Changing a minibinder against a Sphingomonas DUF695 protein

The starting design is a 74-residue minibinder that lays one strand alongside a strand of its target, a DUF695 domain-containing protein from Sphingomonas, and rests a helix on a neighbouring acidic surface. Every verdict on binding here comes from a predicted interface, so structures and outcomes alike are computed, not measured.

Target sequence: MSASEPIGIPYDGTAPESIDPWSRLIFDTLSPWPIAQAGTWTRWDPGYLLLQIDTSGDAKIEPIFIDSADSGLTVMFGHWEDTLPHMETSSTDEDAAVAAAQVERLVEQWLGGDLRTAVYYRADGEWCGSIAIEGHDAGLQLRHAAAELRDFSPVRVELRSPARKDWEEIAIPPEWLTPSG

Starting design: RERSYRFRSADDEDLFIIYDLDSGRSIVVTREEKREIRAAYREFRRENADDPDSSLIDFVTFAEEYLREHGLSR

Folding the sequences together gives this model.
Amino acid sequence: MSASEPIGIPYDGTAPESIDPWSRLIFDTLSPWPIAQAGTWTRWDPGYLLLQIDTSGDAKIEPIFIDSADSGLTVMFGHWEDTLPHMETSSTDEDAAVAAAQVERLVEQWLGGDLRTAVYYRADGEWCGSIAIEGHDAGLQLRHAAAELRDFSPVRVELRSPARKDWEEIAIPPEWLTPSG
Amino acid sequence: RERSYRFRSADDEDLFIIYDLDSGRSIVVTREEKREIRAAYREFRRENADDPDSSLIDFVTFAEEYLREHGLSR
Repeated sequence: MSASEPIGIPYDGTAPESIDPWSRLIFDTLSPWPIAQAGTWTRWDPGYLLLQIDTSGDAKIEPIFIDSADSGLTVMFGHWEDTLPHMETSSTDEDAAVAAAQVERLVEQWLGGDLRTAVYYRADGEWCGSIAIEGHDAGLQLRHAAAELRDFSPVRVELRSPARKDWEEIAIPPEWLTPSG
Repeated sequence: RERSYRFRSADDEDLFIIYDLDSGRSIVVTREEKREIRAAYREFRRENADDPDSSLIDFVTFAEEYLREHGLSR
């Protein structure tokens, strides 16, 4: 047999002993969320879960992935990711509830168009960085991120959103690559 | 409050800048380090919940010391 690639095993909640205790909490906490109910759960070694949520319709839109690896909850969309919770609580049960709520909010904002991702490219077309962009001060966020990525000399940024048919592209002015005080 | 930037290193590895908006400080970590340190930070905060000085330690400050203690400083 060739070196096998890892594959996820479908998970429907009936074998909680096959996943770690944190992942059991995550499954129980996210299962009532209607978006999760439309998704597909798989389990992976050493015992974490991956939830895949397909965004039907527009061909540009990558799936959303949410995983419970390493006692955290990582959400991935639009070529960007974050691991929640940022802040702990007094118990693991409450940590799971907070992390799930944060992920639900991010995914709902992403699907609703209130949150976009900014994907930065170098002159040779190579990707060099991504960040989530909130709607209320997008211009400042785009400029600030360009400055953080200045060592890669980004020349273009693409604003991704599943709520838009065409994604906005912005040529990066050279002055964005210098931090302003 | 934190922002996470995903980028690709010269070694074709995904790296992350975790930026603390209050302090203006940041740290660069791999995906594995980000997940490991986040879990350790959560445990540290829980263990020291009664210490007001510990409540002031932000993720970036914790992550710098964590990497140093594990011989992973950059």

In the binder's first strand, S4 and R6 make backbone hydrogen bonds with target W80 and S130, while Y5 and F7 lean on a target helix. F16 and Y19 add contacts from the binder's second strand. Its first helix presents R31, K34, R35, R38, R42, R45 and R46 to a surface that includes target D67, E81, E88 and D95. Each trial changes the parent, meaning the best design so far.

1. Q: Can I order R6->L with R46->I without worrying about losing binding? A: No, binding is predicted to drop. In the parent, R6 hydrogen-bonds to target H79 and lies against target W127, while binder R46 forms a salt bridge with target D95. Neither hydrocarbon replacement can make those polar side-chain contacts, and the variant has no reliable placement on the target. Either change could be responsible, and neither is kept.

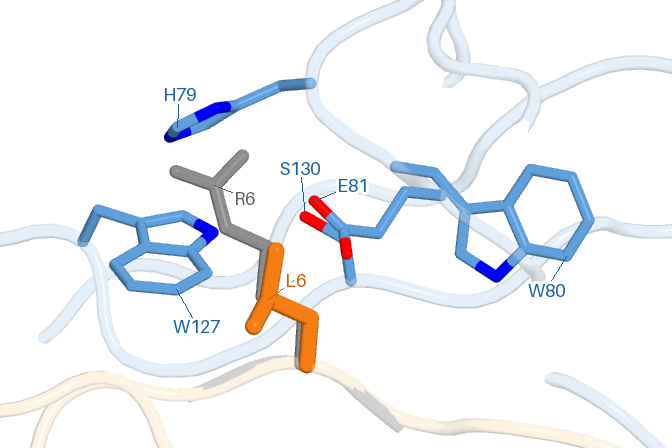
R6->L is shown near target H79, W127 and S130, with the old side chain gray, the new one orange and target residues blue. Throughout, dashed lines are the polar contacts of just the one model drawn; the text follows the consensus of the predictions, so the two can differ.

2. Q: Does binding rise after R6->S? A: No, predicted binding falls, so the parent stays. The variant's position on the target is uncertain. Serine could still pair its backbone with target S130, but it is probably too short to replace arginine against target H79 and W127, which suggests that the side chain matters here too.

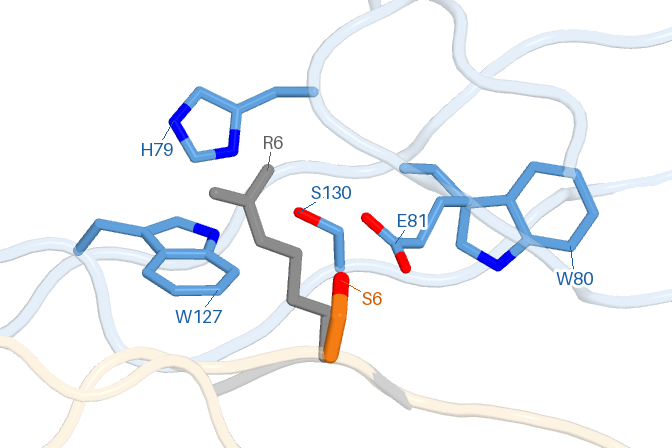
R6->S is shown with target H79, W80, E81, W127 and S130.

3. Q: What does R42->H do to the interaction with the target? A: It loosens the modelled interaction and is set aside. From the binder's helix, R42 hydrogen-bonds to the backbone of target S71 and rests against target P85 and E88. Histidine is shorter and mostly uncharged, so it may span this site poorly, though there is no dependable model of its contacts.

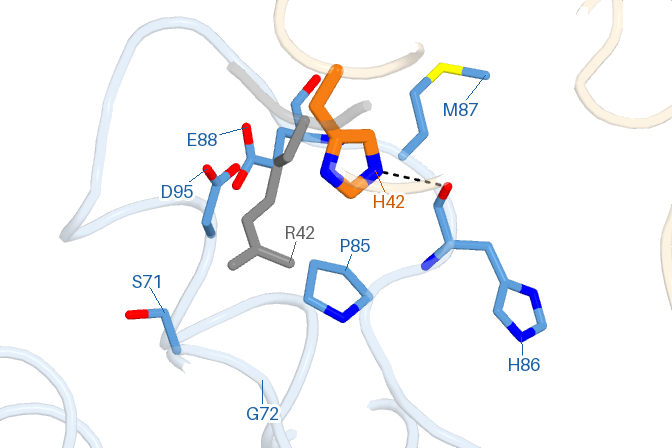
R42->H is shown among target S71, P85, H86, E88 and D95.

4. Q: Would ordering F16->L give me a better binder than I have now? A: No, expect a worse one. The ring of F16, on the binder's second strand, lies against target E81, and with leucine no clear arrangement of the complex emerges. Leucine is also hydrophobic, so the ring's size or flat shape may be what counts. F16 stays.

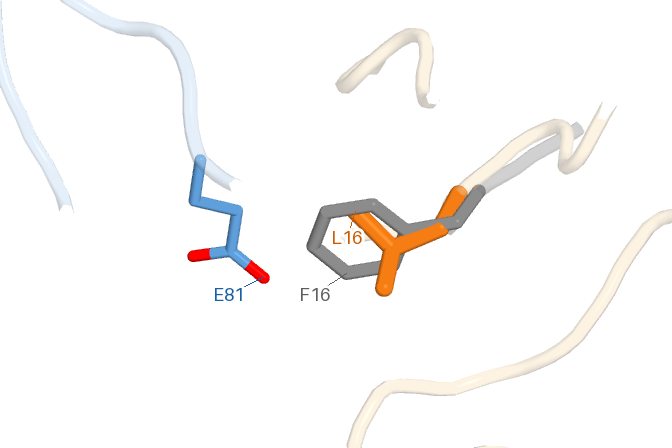
F16->L is shown beside target E81.

5. Q: Can I order E2->A with F16->W and keep my binding? A: No, the prediction is for weaker binding. In the parent, loop residue E2 touches target H86 and F16 touches target E81. The variant cannot be placed with confidence. Tryptophan may be too bulky for the phenylalanine's space, but its effect cannot be separated from that of the alanine. Both are dropped.

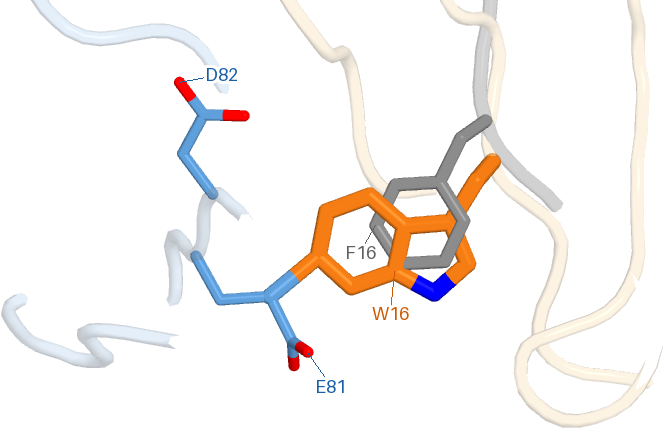
F16->W is shown beside target E81 and D82.

6. Q: Does binding rise after I27->T with A49->P? A: No, computed binding falls, and the parent is unchanged. Neither I27, in the binder's third strand, nor A49, in a binder loop, touches the target consistently, so contacts do not explain the result. The variant docks uncertainly, perhaps because a more polar strand residue or a rigid proline disturbs the binder's own fold.

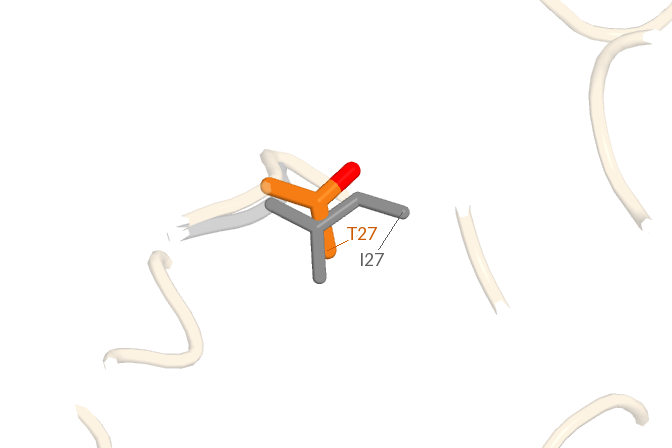
I27->T is shown with no target residue near enough to draw.

7. Q: What do S4->V and R6->K together do to the interaction? A: They tighten it in the prediction, and this variant becomes the parent. Binder V4 keeps the backbone hydrogen bond to target W80 and adds packing against target D82. Binder K6 gives up target H79 but retains target W127 and S130, and forms a salt bridge with target E81, which binder K34 no longer bridges. Elsewhere, binder R35 gains bonds to target D70 and T74, while binder E2 and R3 lose contacts with target H86 and A132. Valine suits strands, and lysine stays long and positive, unlike the leucine and serine tried earlier. Either change, or both, could supply the gain.

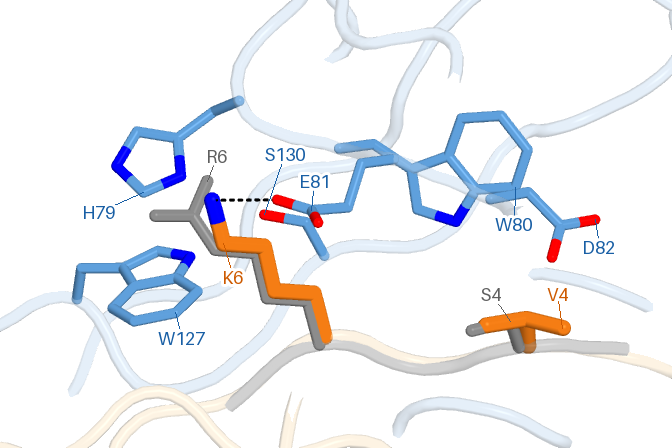
S4->V and R6->K are shown with target H79, W80, E81, D82, W127 and S130.

8. Q: Would ordering D14->I give me a better binder than the parent? A: Yes, it is predicted to be a far better one. On the binder's second strand, D14 only grazes target W127, whereas I14 packs against it. Binder R8 also gains a backbone hydrogen bond with target C128, extending the strand pairing. A branched hydrophobic side chain probably covers the tryptophan better than a carboxylate does, and may steady the binder's sheet as well. I14 is carried forward.

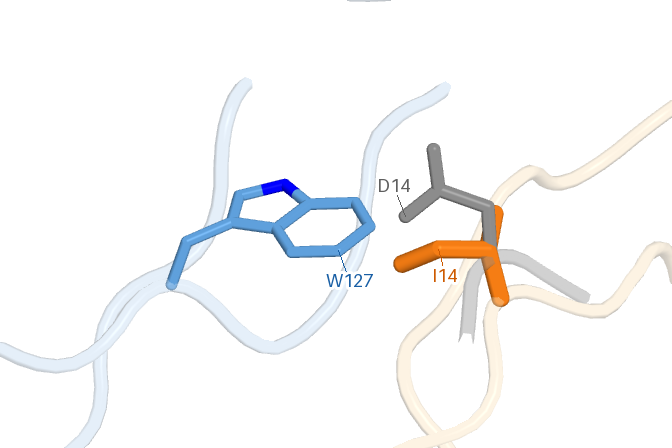
D14->I is shown beside target W127.

9. Q: Can I order Y5->R without risking binding? A: No, predicted binding drops steeply, and the parent keeps Y5. This first-strand tyrosine sits against target I131, A145 and E148 and hydrogen-bonds to target H144. The arginine variant finds no trustworthy fit. Despite the nearby glutamate, the site is substantially nonpolar, and burying a charge there is probably costly.

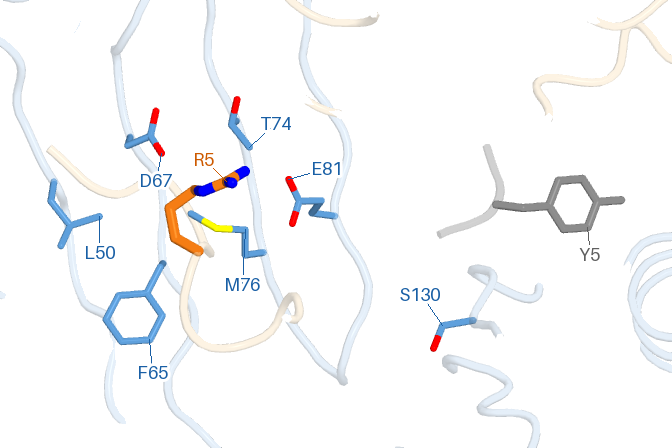
Y5->R is shown with the variant laid onto the parent's pose, along with target F65, D67, T74, M76, E81 and S130.

10. Q: Does binding rise after F16->M? A: No, it falls sharply in the prediction, and F16 is retained. Methionine still touches target E81. Elsewhere, binder R35 and R46 lose packing against target T83 and S90, while binder K6 and Y41 gain it against target E81 and E88. These shifts do not readily explain so large a loss. As with leucine, the missing flat ring may be the cause.

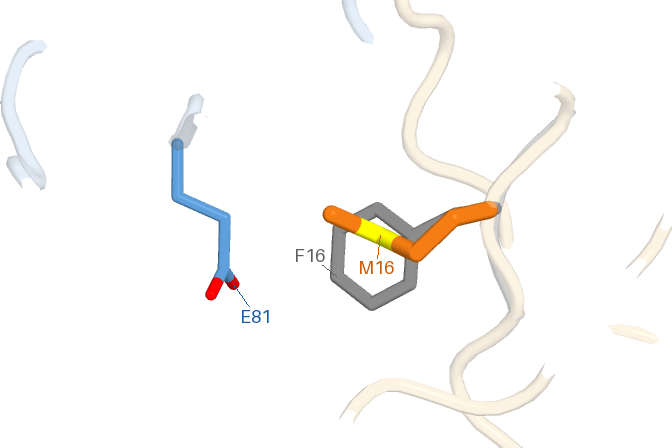
F16->M is shown beside target E81.

11. Q: What do R1->F and Y5->K together do to the interaction? A: They are predicted to loosen it greatly, and neither is kept. In this parent R1 has no lasting target contact, while Y5 occupies the patch around target I131 and A145. The variant's contacts cannot be read reliably. The earlier arginine result points to charge at binder position 5 as the likely problem, although R1->F may contribute.

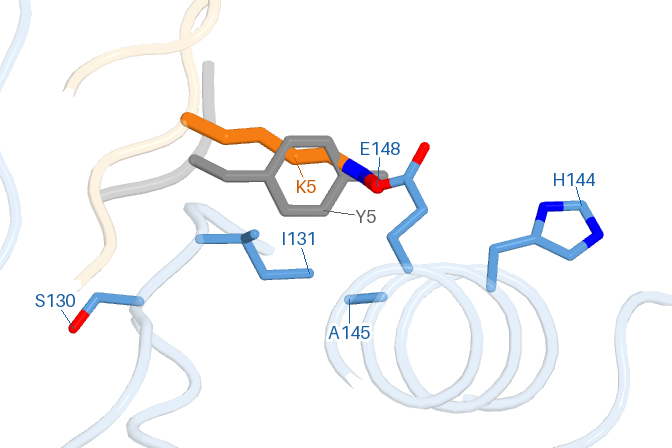
Y5->K is shown with target S130, I131, H144, A145 and E148.

12. Q: Would ordering S9->W with R38->N give me a better binder? A: No, the computed result is a worse binder. On the binder's first strand, W9 settles against target F152, which serine hardly reaches. On its helix, N38 trades arginine's packing against target H86 for contact with target T83 and a hydrogen bond to the backbone of target P85. Binder R8 also gains a salt bridge with target E126. Losing a positive charge beside an acidic surface might outweigh these additions, but neither change is tested alone. The parent stays.

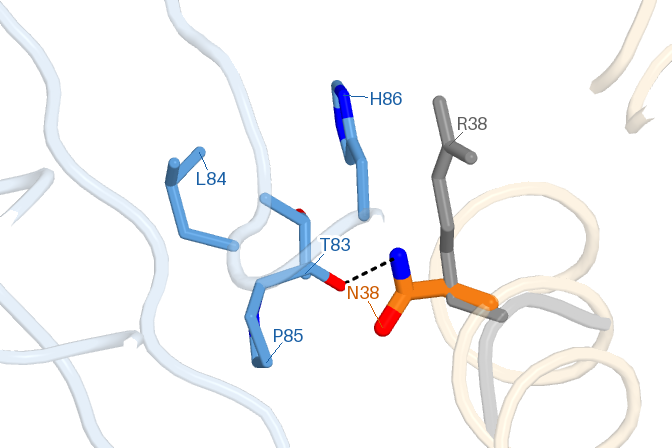
R38->N is shown with target T83, L84, P85 and H86.

13. Q: Can I order Y5->L with A39->R without worrying about losing binding? A: Yes, binding is expected to improve, and both changes are carried forward. Binder L5 lacks tyrosine's hydrogen bond to target H144 but nestles among target G129, S130, I131, E148 and L149. On the binder's helix, R39 reaches the backbone of target D70, where alanine makes no regular contact. Binder I17, Y19 and L21 also gain packing against target E148, I131 and H144, respectively. Leucine, compact and uncharged, may let the sheet sit closer, though the gain belongs to the pair.

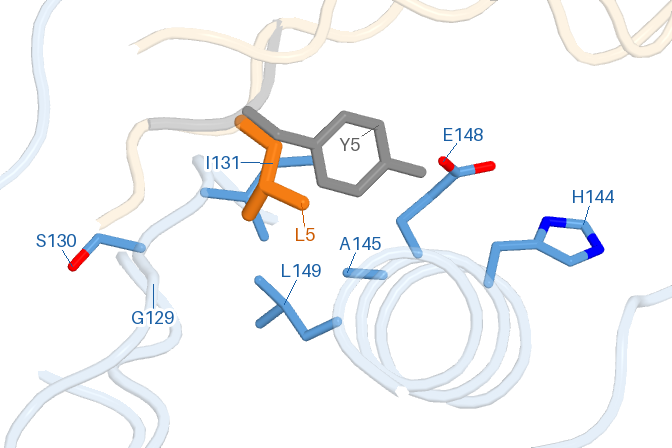
Y5->L is shown with target G129, S130, I131, H144, E148 and L149.

14. Q: Does binding rise after A40->L with F44->W? A: No, predicted binding stays about flat, and the parent is kept. Neither position on the binder's helix engages the target steadily, before or after, so the added bulk probably has little to offer the interface. Binder R46 gains a hydrogen bond to target S91, while binder I17, R38 and R39 lose contacts, with no clear net effect.

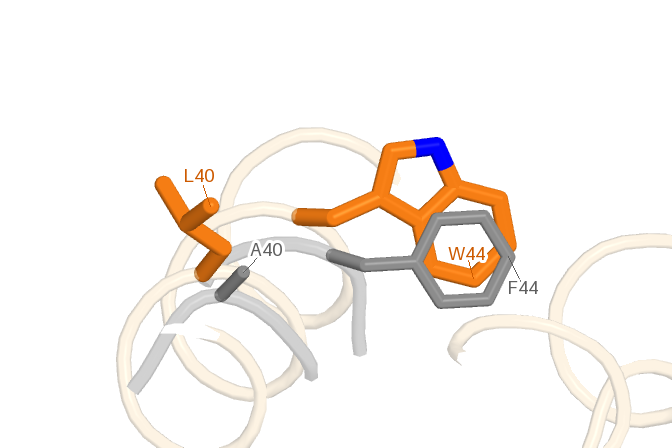
A40->L and F44->W are shown with no target residue near enough to draw.

15. Q: What does I17->L do to the interaction with the target? A: Nothing notable; the modelled interaction holds. On the binder's second strand, I17 rests against target E148, which leucine only brushes. Binder L5 and Y19 also lose that glutamate, and Y19 shifts from target I131 to target H144. This part of the interface seems to tolerate some repacking. The parent keeps I17.

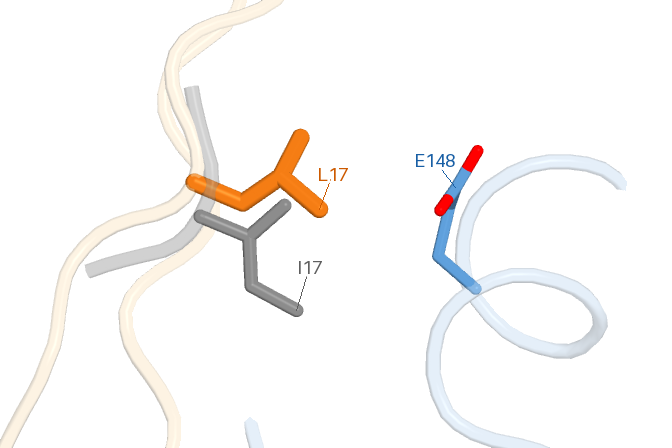
I17->L is shown beside target E148.

The best design overall comes from trial 13 and carries S4->V, Y5->L, R6->K, D14->I and A39->R. It is predicted to bind far better than the starting design, and its interface is modelled with confidence.

Final design: RERVLKFRSADDEILFIIYDLDSGRSIVVTREEKREIRRAYREFRRENADDPDSSLIDFVTFAEEYLREHGLSR

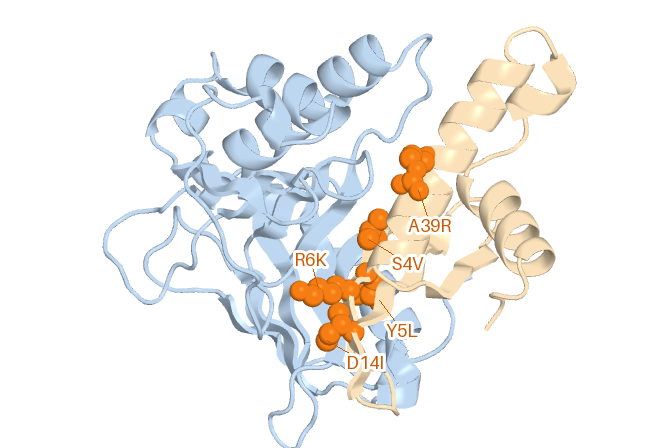
The whole final complex is shown with the target pale blue, the binder pale orange and the side chains that differ from the start as orange spheres.

For this target, the predictions favor a binder whose first strand makes backbone bonds from positions 4, 6 and 8 to target W80, S130 and C128. Around that pairing they favor hydrophobic side chains. The clearest case is binder I14 against target W127. Binder L5 near target I131 and L149 also fits, as does binder V4, though each arrives with another change, and the unaltered binder F7 covers target F152. Binder position 6 appears to need a long, positive side chain, and position 16 does best as phenylalanine among the residues tried.

Along the binder's helix, the favored design presents arginine or lysine at positions 31, 34, 35, 38, 39, 42, 45 and 46, facing the target's acidic side chains and loop backbones. The predictions argue against trading away those long basic residues, putting a positive charge at position 5, or placing a short neutral side chain at position 6. Away from the interface, extra bulk at binder positions 40 and 44 brings no predicted gain, and the combination of I27->T and A49->P is best avoided.